# Nanobody replacements against an Eikenella corrodens DUF4926 domain-containing protein

Target sequence: MPYQLLAVVELIRDIPEHHLPAGARGVIVDIYGQDKYEVEFVGENGETLALLALNGQTDFKQPGKLGKAS

Starting nanobody, numbered sequentially along the chain: QVQLVESGGGLVQAGGSLRLSCAASGRTFGLSAYAWFRQAPGKEREFVAAVAGSGKTHYADSVKGRFTISRDNAKNTVFLQMNSLKPEDTAVYYCAALVVFLLPTSDGDTLYWGQGTQVTVSS

Folding the sequences together gives this model.
Amino acid sequence: MPYQLLAVVELIRDIPEHHLPAGARGVIVDIYGQDKYEVEFVGENGETLALLALNGQTDFKQPGKLGKAS
Amino acid sequence: QVQLVESGGGLVQAGGSLRLSCAASGRTFGLSAYAWFRQAPGKEREFVAAVAGSGKTHYADSVKGRFTISRDNAKNTVFLQMNSLKPEDTAVYYCAALVVFLLPTSDGDTLYWGQGTQVTVSS
């Protein structure tokens, strides 16, 4: 599934070397082609926690719906 | 929860330059990226430029080499420098800010929009 720049994505696996659990959210900041993307993970203060090359078929998915909680 | 205010629009002759600014206020922590979009009357809103938290930039083909996006994280402000303006650049320009938290929250995350600033390029 193709992702656009600035799409929000959600990890489907842990990335222990960067302390990122499955479910962590990141942003597409570059597109390399062939399902490969650069994804930025941002901390609560706006700092970049990790900037990783990930595969859109194996590493992340579209996030669950936001704003349903009330 | 995030408010965006654009400024710097106006009337300019073809070949001229304008610099747009967008100031973000409110709950801005977790702010991941800024973007500019534009919409001409009777047309769909189109992507212009984006800058990620990392500083990476992206541009629509129609503006590459003429427009430059930049951000000042200390002031929560994004800029769009528009050079070599053409009549087809005439549009309302919208600032957008993406707030993404590492873990999901019930509010405050997603894409926020400003109200827009008019840019008119006369021949």
């Amino acid at each position: 599934m193709p992702y656009q720049l600035l799409a929000v994505v959600e990890l489907i696996r842990d990335i222990p070397e960067h302390h990122l659990p499955a479910g962590a959210r990141g942003v597409i900041v570059d597109i390399y082609g062939q399902d490969k993307y650069e994804v930025e993970f941002v901390g609560e203060n706006g700092e970049t926690l990790a900037l990783l090359a990930l595969n859109g078929q194996t590493d992340f998915k579209q996030p669950g719906k936001l704003g349903k909680a009330s | 929860q995030v408010q965006l205010v654009e400024s710097g629009g106006g009337l300019v002759q073809a070949g001229g330059s304008l610099r747009l600014s967008c100031a973000a206020s409110g709950r801005t922590f977790g702010l991941s990226a800024y973007a500019w979009f534009r919409q001409a009357p009777g047309k769909e809103r189109e992507f212009v430029a984006a800058v990620a938290g990392s500083g990476k930039t992206h541009y629509a083909d129609s503006v590459k080499g003429r427009f430059t996006i930049s951000r000042d994280n200390a002031k929560n402000t994004v800029f769009l420098q528009m050079n070599s303006l053409k009549p087809e650049d005439t549009a309302v320009y919208y600032c957008a800010a993406l707030v993404v938290f590492l873990l999901p929250t019930s509010d405050g995350d997603t894409l926020y929009w400003g109200q827009g600033t008019q840019v008119t390029v006369s021949s």

All structures and binding outcomes described here are computed predictions, not measurements.

## p.Gly53Ala

Compared with the starting design, p.Gly53Ala is predicted to enhance affinity for the target. This CDR2 position keeps its backbone hydrogen bond to target Glu40, and the added methyl group rests against target Val42, a plausible hydrophobic gain. Binder Leu103 also picks up target Ala24. The mutant becomes the current lead.

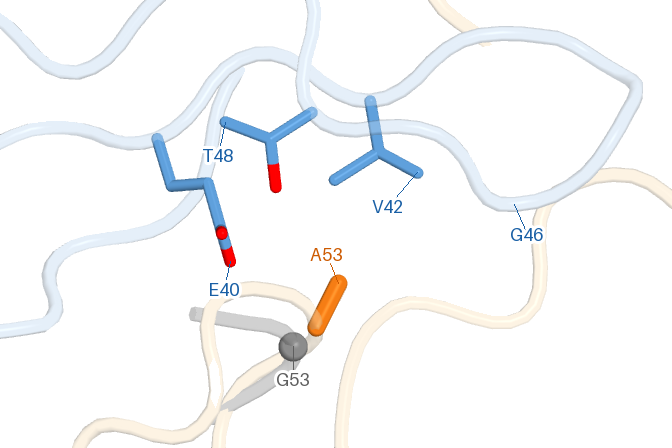
The p.Gly53Ala site beside target Glu40 and Val42, with the old side chain in gray, the new one in orange and target residues in blue. Throughout, dashed lines are the polar contacts of just the one model drawn; only those that persist from model to model count as bonds in the text.

## p.Ser54Thr

Introduced into the current lead, p.Ser54Thr gives a lower predicted affinity and is set aside. In CDR2, Ser54 hydrogen-bonds to target Glu40 through both backbone and side chain. Threonine touches target Thr48 and Leu51 but keeps only the backbone bond, perhaps because its branch misdirects the hydroxyl. Binder Leu103 also loses target Ala24.

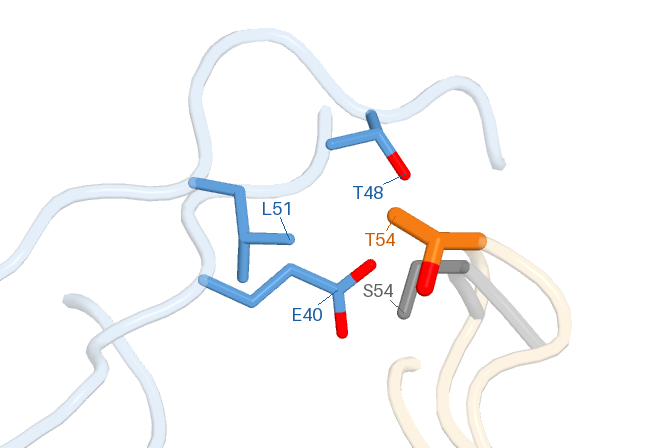
The p.Ser54Thr site with target Glu40, Thr48 and Leu51.

## p.Ala35Leu

With p.Ala35Leu, the binder may well bind about as before, by prediction, so the current lead stands. Alanine in CDR1 only grazes target Leu6. Leucine packs against it, but binder Leu98 loses its own contact there, suggesting that one hydrophobic contact simply substitutes for another.

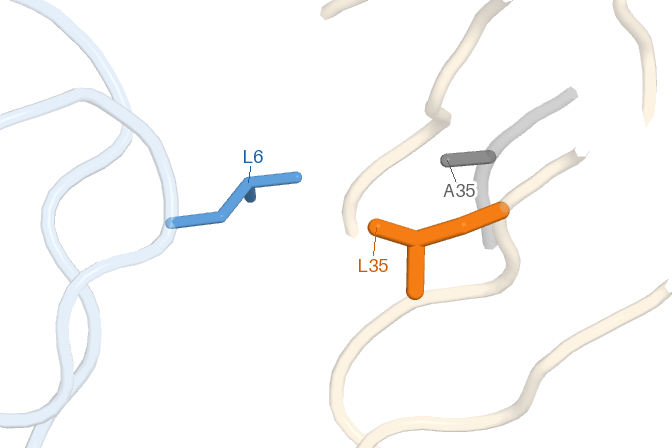
The p.Ala35Leu site with target Leu6.

## p.Ser54Asp

The replacement p.Ser54Asp is predicted to reduce affinity sharply and is not kept. The mutant has no reliable bound pose, so its contacts cannot be read. A likely cause is that aspartate replaces a hydrogen-bond donor with a negative charge beside the target's acidic Glu40.

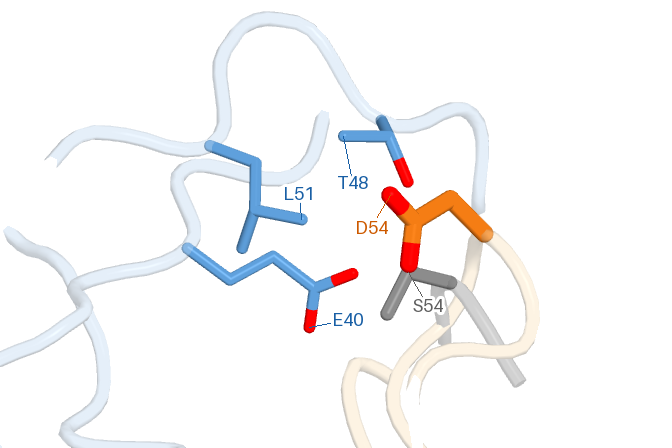
The p.Ser54Asp site with target Glu40, Thr48 and Leu51.

## p.Gly108Ala

Introducing p.Gly108Ala improves the computed affinity, making this the current lead. Neither residue at this CDR3 position contacts the target consistently. However, binder Asp107 now lies against target Lys65 and hydrogen-bonds to the backbone of target Leu66, while binder Asp109 gives up a salt bridge to target Arg25. Alanine, being less flexible than glycine, may favor this loop arrangement.

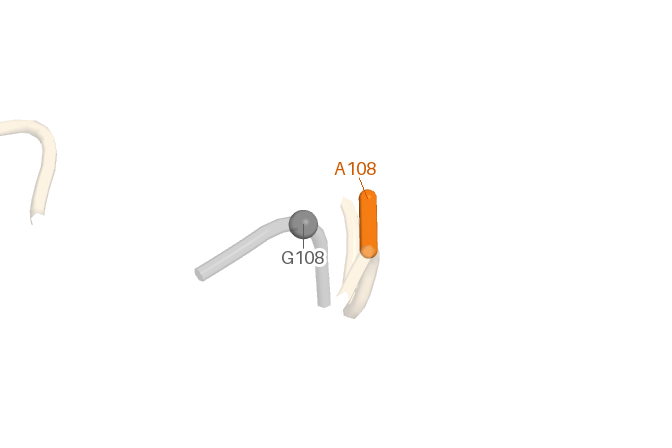
The p.Gly108Ala site, with no target residue near enough to draw.

## p.Asp109Ser

With p.Asp109Ser, the binder is expected to bind less avidly, and aspartate stays. Asp109 in CDR3 has no persistent target contact in the current lead, whereas serine reaches target Val8. Yet binder Asp107 lets go of target Lys65 and Leu66, and binder Ala50 of target Leu6, so aspartate may help indirectly by shaping the loop.

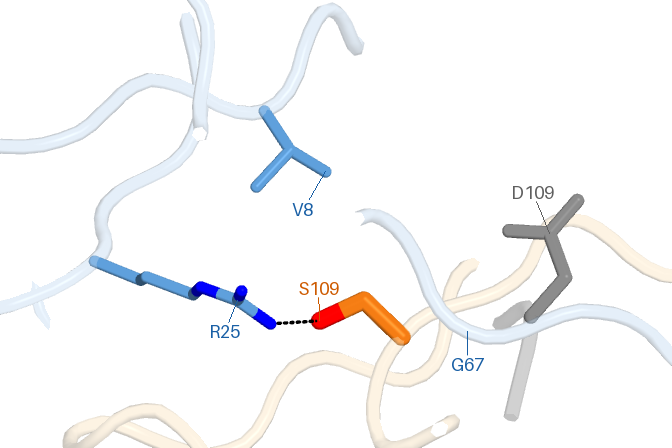
The p.Asp109Ser site with target Val8, Arg25 and Gly67, the old binder overlaid on the new pose.

## p.Ala53Gly

Compared with the current lead, the reversion p.Ala53Gly is predicted to reduce affinity, so alanine remains. The backbone bond to target Glu40 survives, but packing against target Val42 disappears. This supports the earlier inference that the methyl group is useful.

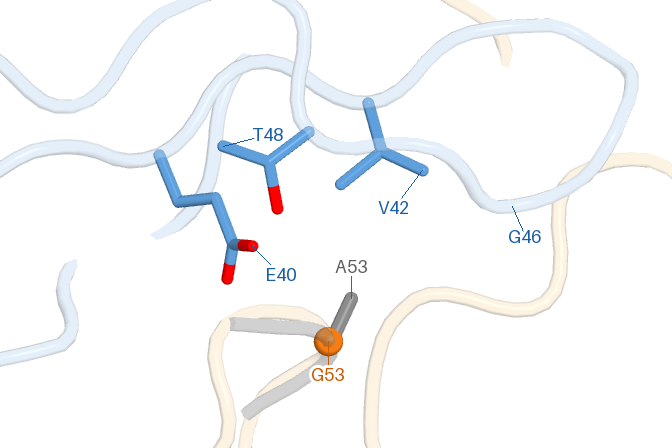
The p.Ala53Gly site with target Glu40 and Val42.

## p.Phe101Pro

Introduced into CDR3, p.Phe101Pro gives a higher modelled affinity and becomes the current lead. Both side chains only brush target Arg25. Binder Ser32 takes over target Val42 from binder Ala53, and binder Leu98 loses target Val27. These shifts do not explain the gain, though proline may stiffen the loop in a suitable shape.

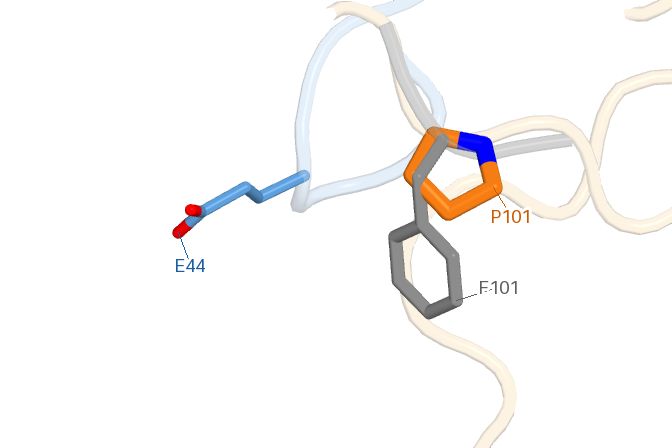
The p.Phe101Pro site with target Glu44.

## p.Thr110Lys

Carrying p.Thr110Lys, the binder is predicted to hold the target less tightly, and the replacement is dropped. Threonine in CDR3 lightly touches target Val8, while lysine finds no stable partner. Binder Leu98 regains target Val27, but binder Ser32 loses target Val42 and binder Asp107 leaves target Lys65 and Leu66. A positive charge may be unwelcome near this lysine-bearing target loop.

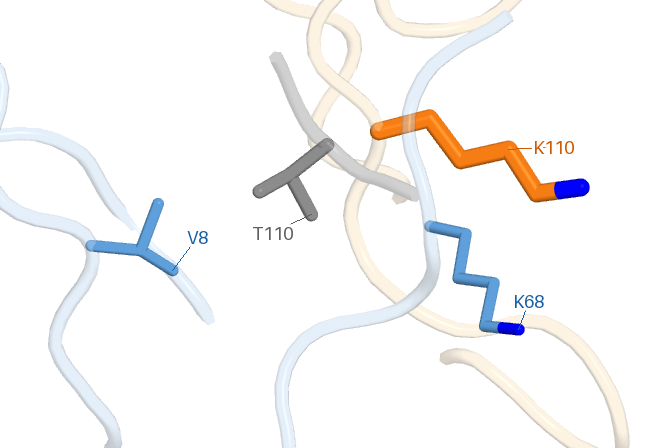
The p.Thr110Lys site with target Val8 and Lys68.

## p.Ala50Trp

The replacement p.Ala50Trp is predicted to enhance affinity and joins the current lead. Alanine in CDR2 reaches only target Leu6, whereas tryptophan spreads across target Leu5, Leu6 and Val29, probably burying more of this hydrophobic patch. Binder Ala52 cedes target Val29, binder Ser32 moves from target Val42 to Val27, and binder Ala53 recovers Val42. Asn73 in the binder's framework gains a hydrogen bond to the backbone of target Gly46.

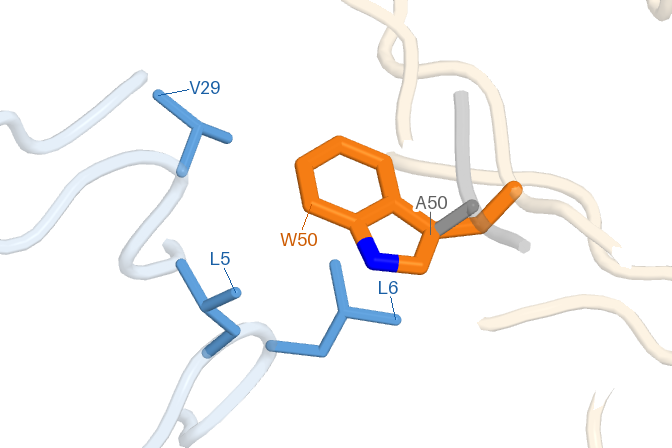
The p.Ala50Trp site with target Leu5, Leu6 and Val29.

## p.Phe29Tyr/p.Leu102Arg

Together, p.Phe29Tyr/p.Leu102Arg give a compromised predicted affinity, and neither is kept. Tyrosine in CDR1 rests on target Glu44 just as phenylalanine does. Arginine in CDR3 retains the backbone hydrogen bond to target Arg25 and contact with target Leu20 and Leu49, but loses leucine's packing on target Ala24 and Phe41. Binder Ala53 also loses target Val42. A charge in this nonpolar pocket is the likelier problem, although the replacements are not tested separately.

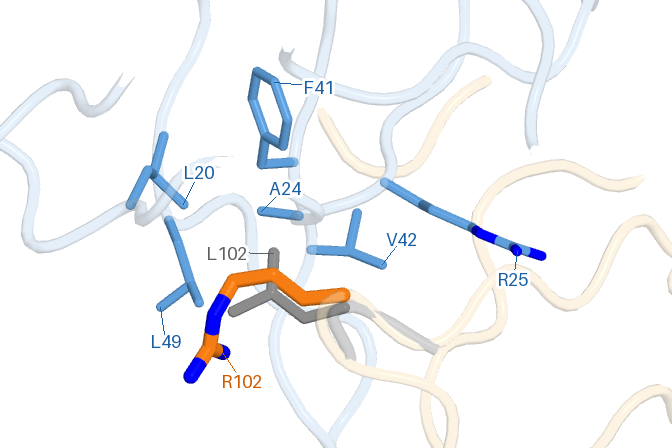
The p.Leu102Arg site with target Leu20, Ala24, Arg25, Phe41 and Leu49.

## p.Pro104Gly

With p.Pro104Gly, the modelled binder binds less avidly, so proline stays. Its ring in CDR3 packs against target Arg25 and Leu66, while glycine offers only a backbone hydrogen bond to Arg25. Binder Asp107 loses target Lys65 and Leu66, and binder Phe29 loses target Glu44. Proline probably supplies both packing and rigidity.

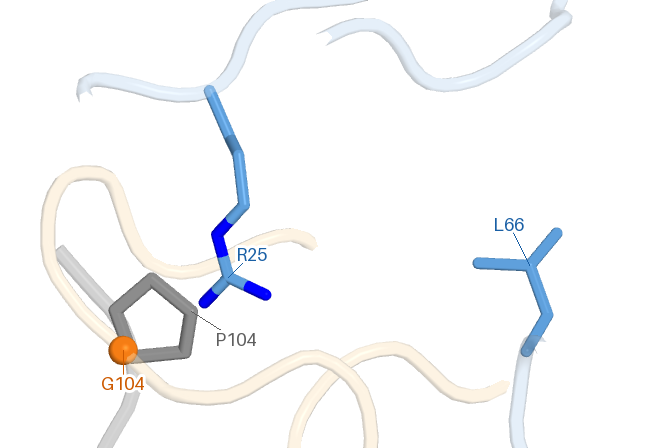
The p.Pro104Gly site with target Arg25 and Leu66.

## p.Ala33Gly

Against the current lead, p.Ala33Gly is predicted to weaken binding and is discarded. Alanine in CDR1 makes a glancing contact with target Leu6, which glycine lacks. Binder His58 gains target Val29 and Asp30, but binder Phe29, Ser32 and Trp50 lose target Glu44, Val27 and Leu5, respectively. The methyl group may help hold CDR1 in place.

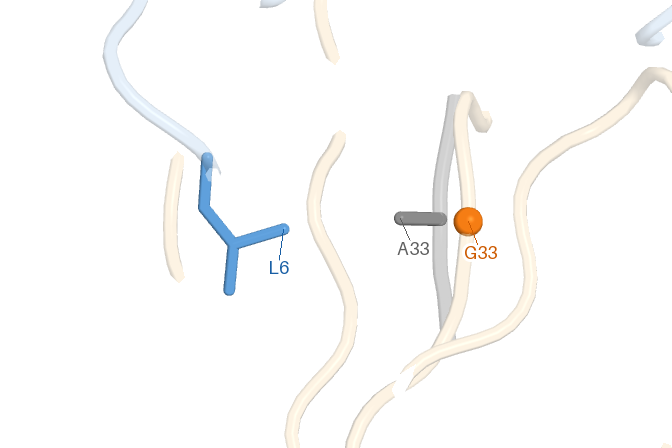
The p.Ala33Gly site with target Leu6.

## p.Leu98Gly

Introducing p.Leu98Gly leaves the computed affinity severely compromised, and the current lead is unchanged. Leucine in CDR3 packs against target Leu6 and Val27, but with glycine no dependable pose emerges. Removing the side chain probably leaves a cavity in the hydrophobic center of the interface.

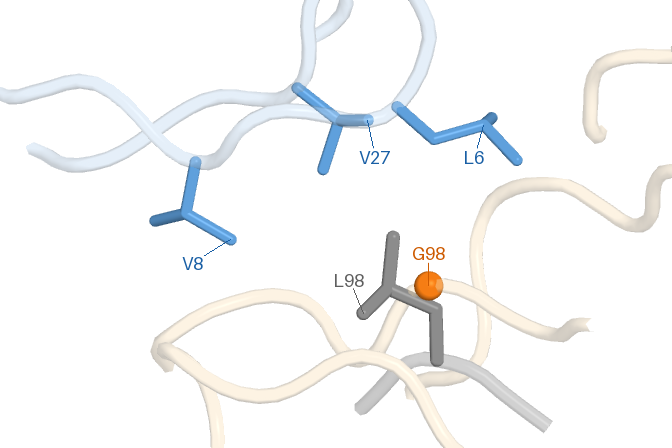
The p.Leu98Gly site with target Leu6, Val8 and Val27.

## p.Phe29Met/p.Ser54Asn

With p.Phe29Met/p.Ser54Asn, the binder is expected to bind more avidly, and both enter the current lead. Methionine preserves the contact with target Glu44. Asparagine keeps serine's hydrogen bonds to target Glu40, drops a backbone bond to target Thr48, and adds packing against Glu40 and target Leu51. Its neutral amide can donate a hydrogen bond where aspartate cannot, but neither replacement can be credited alone.

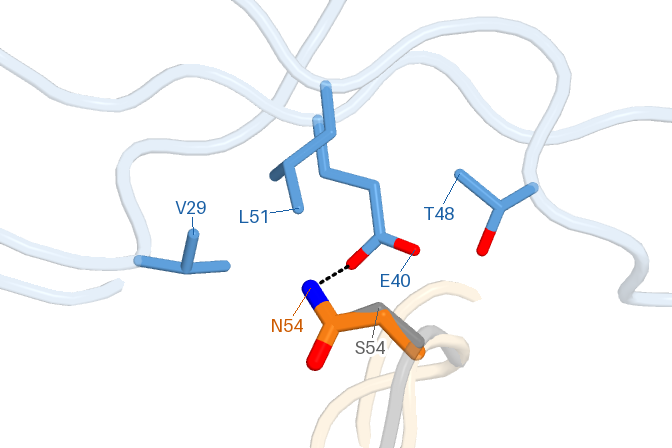
The p.Ser54Asn site with target Val29, Glu40, Thr48 and Leu51.

## p.Leu98His

The replacement p.Leu98His is predicted to reduce affinity greatly, so leucine is retained. Histidine packs on target Leu6 and hydrogen-bonds to its backbone, but misses target Val27, as does binder Ser32. Binder Ala53 gains a backbone bond to target Glu40, while binder Asn54 loses its side-chain bond there. Taken with the glycine mutant, this suggests that the site needs nonpolar bulk.

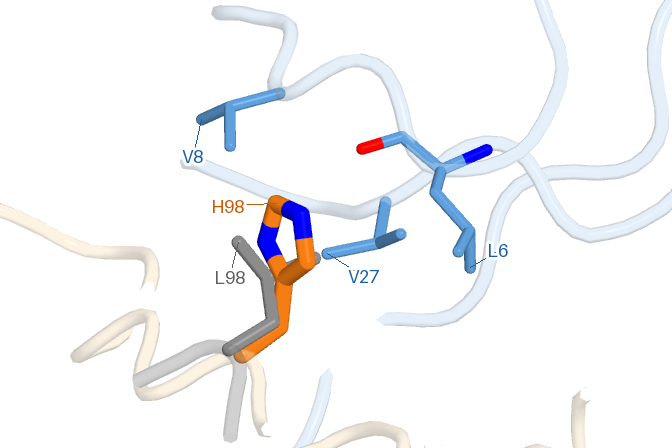
The p.Leu98His site with target Leu6, Val8 and Val27.

## p.Ala52Asn

Introduced into CDR2, p.Ala52Asn gives a poorer predicted affinity and is not carried forward. Alanine sits at the edge of contact with target Val29 and Glu40; asparagine packs against both and hydrogen-bonds to Glu40. Although binder His58 gains target Leu5, binder Asn54 loses its side-chain bond and packing with Glu40, and binder Ala53 loses target Val42. The asparagines appear to compete for the same partner.

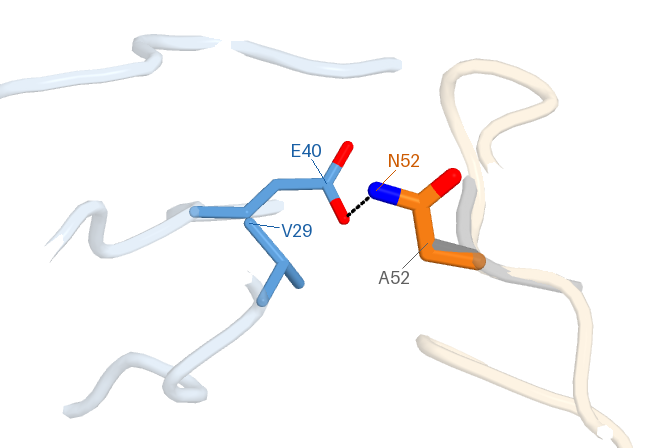
The p.Ala52Asn site with target Val29 and Glu40.

## p.Val100Tyr/p.Asp107Met

With p.Val100Tyr/p.Asp107Met in CDR3, the binder is predicted to bind far less avidly, and both are rejected. Tyrosine keeps valine's contacts with target Val8 and Arg25 but loses target Val27. Methionine only skims the target, giving up aspartate's packing on target Lys65 and its hydrogen bonds to the backbone of target Leu66 and Gly67. Among other shifts, binder Leu98 loses target Leu6. Crowding by tyrosine, the missing bonds, or both could be responsible.

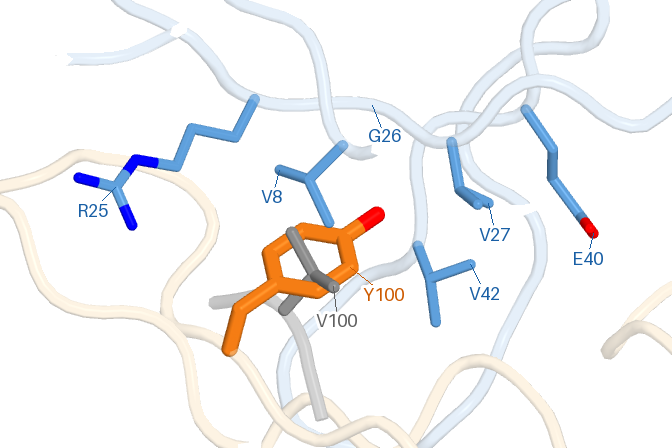
The p.Val100Tyr site with target Val8, Arg25 and Val27.

## What this target wants from a binder

The best design carries p.Phe29Met/p.Ala50Trp/p.Gly53Ala/p.Ser54Asn/p.Phe101Pro/p.Gly108Ala. It has a confidently modelled interface and is predicted to bind far better than the starting nanobody.

Final sequence: QVQLVESGGGLVQAGGSLRLSCAASGRTMGLSAYAWFRQAPGKEREFVAWVAANGKTHYADSVKGRFTISRDNAKNTVFLQMNSLKPEDTAVYYCAALVVPLLPTSDADTLYWGQGTQVTVSS

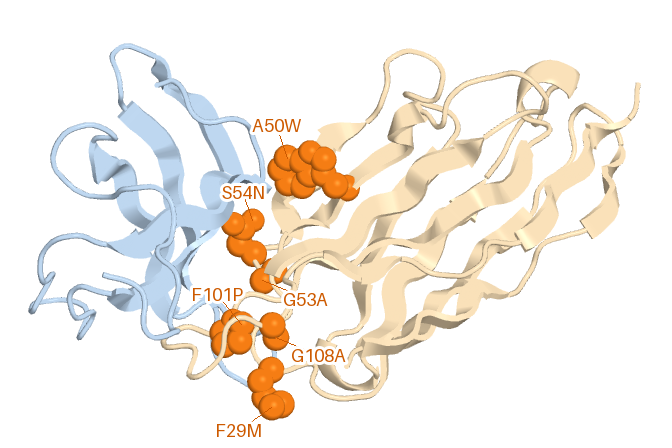
The final complex, with the target pale blue, the binder pale orange and side chains that differ from the start as orange spheres.

The predictions favor hydrophobic coverage of target Leu5, Leu6, Val8, Val27 and Val29, supplied by a large aromatic at binder position 50, leucine at 98 and a compact valine at 100. Binder Leu102 occupies a second nonpolar site around target Leu20, Ala24, Phe41 and Leu49, while its backbone pairs with target Arg25.

At the polar edges, they favor a neutral hydrogen-bond donor, serine or asparagine, at binder position 54 facing target Glu40, with alanines at 52 and 53. Binder Lys56, never varied, forms salt bridges with target Asp30 and Glu38. Binder Asp107 engages the target's Lys65 to Gly67 loop, apparently supported by binder Pro104, Ala108 and Asp109, and proline is also preferred at 101.

The predictions disfavor glycine at binder positions 33, 53, 98 and 104, threonine or aspartate at 54, histidine at 98, lysine at 110 and probably arginine at 102. They also caution against adding a contact that displaces an existing one, as leucine at 35 and asparagine at 52 do.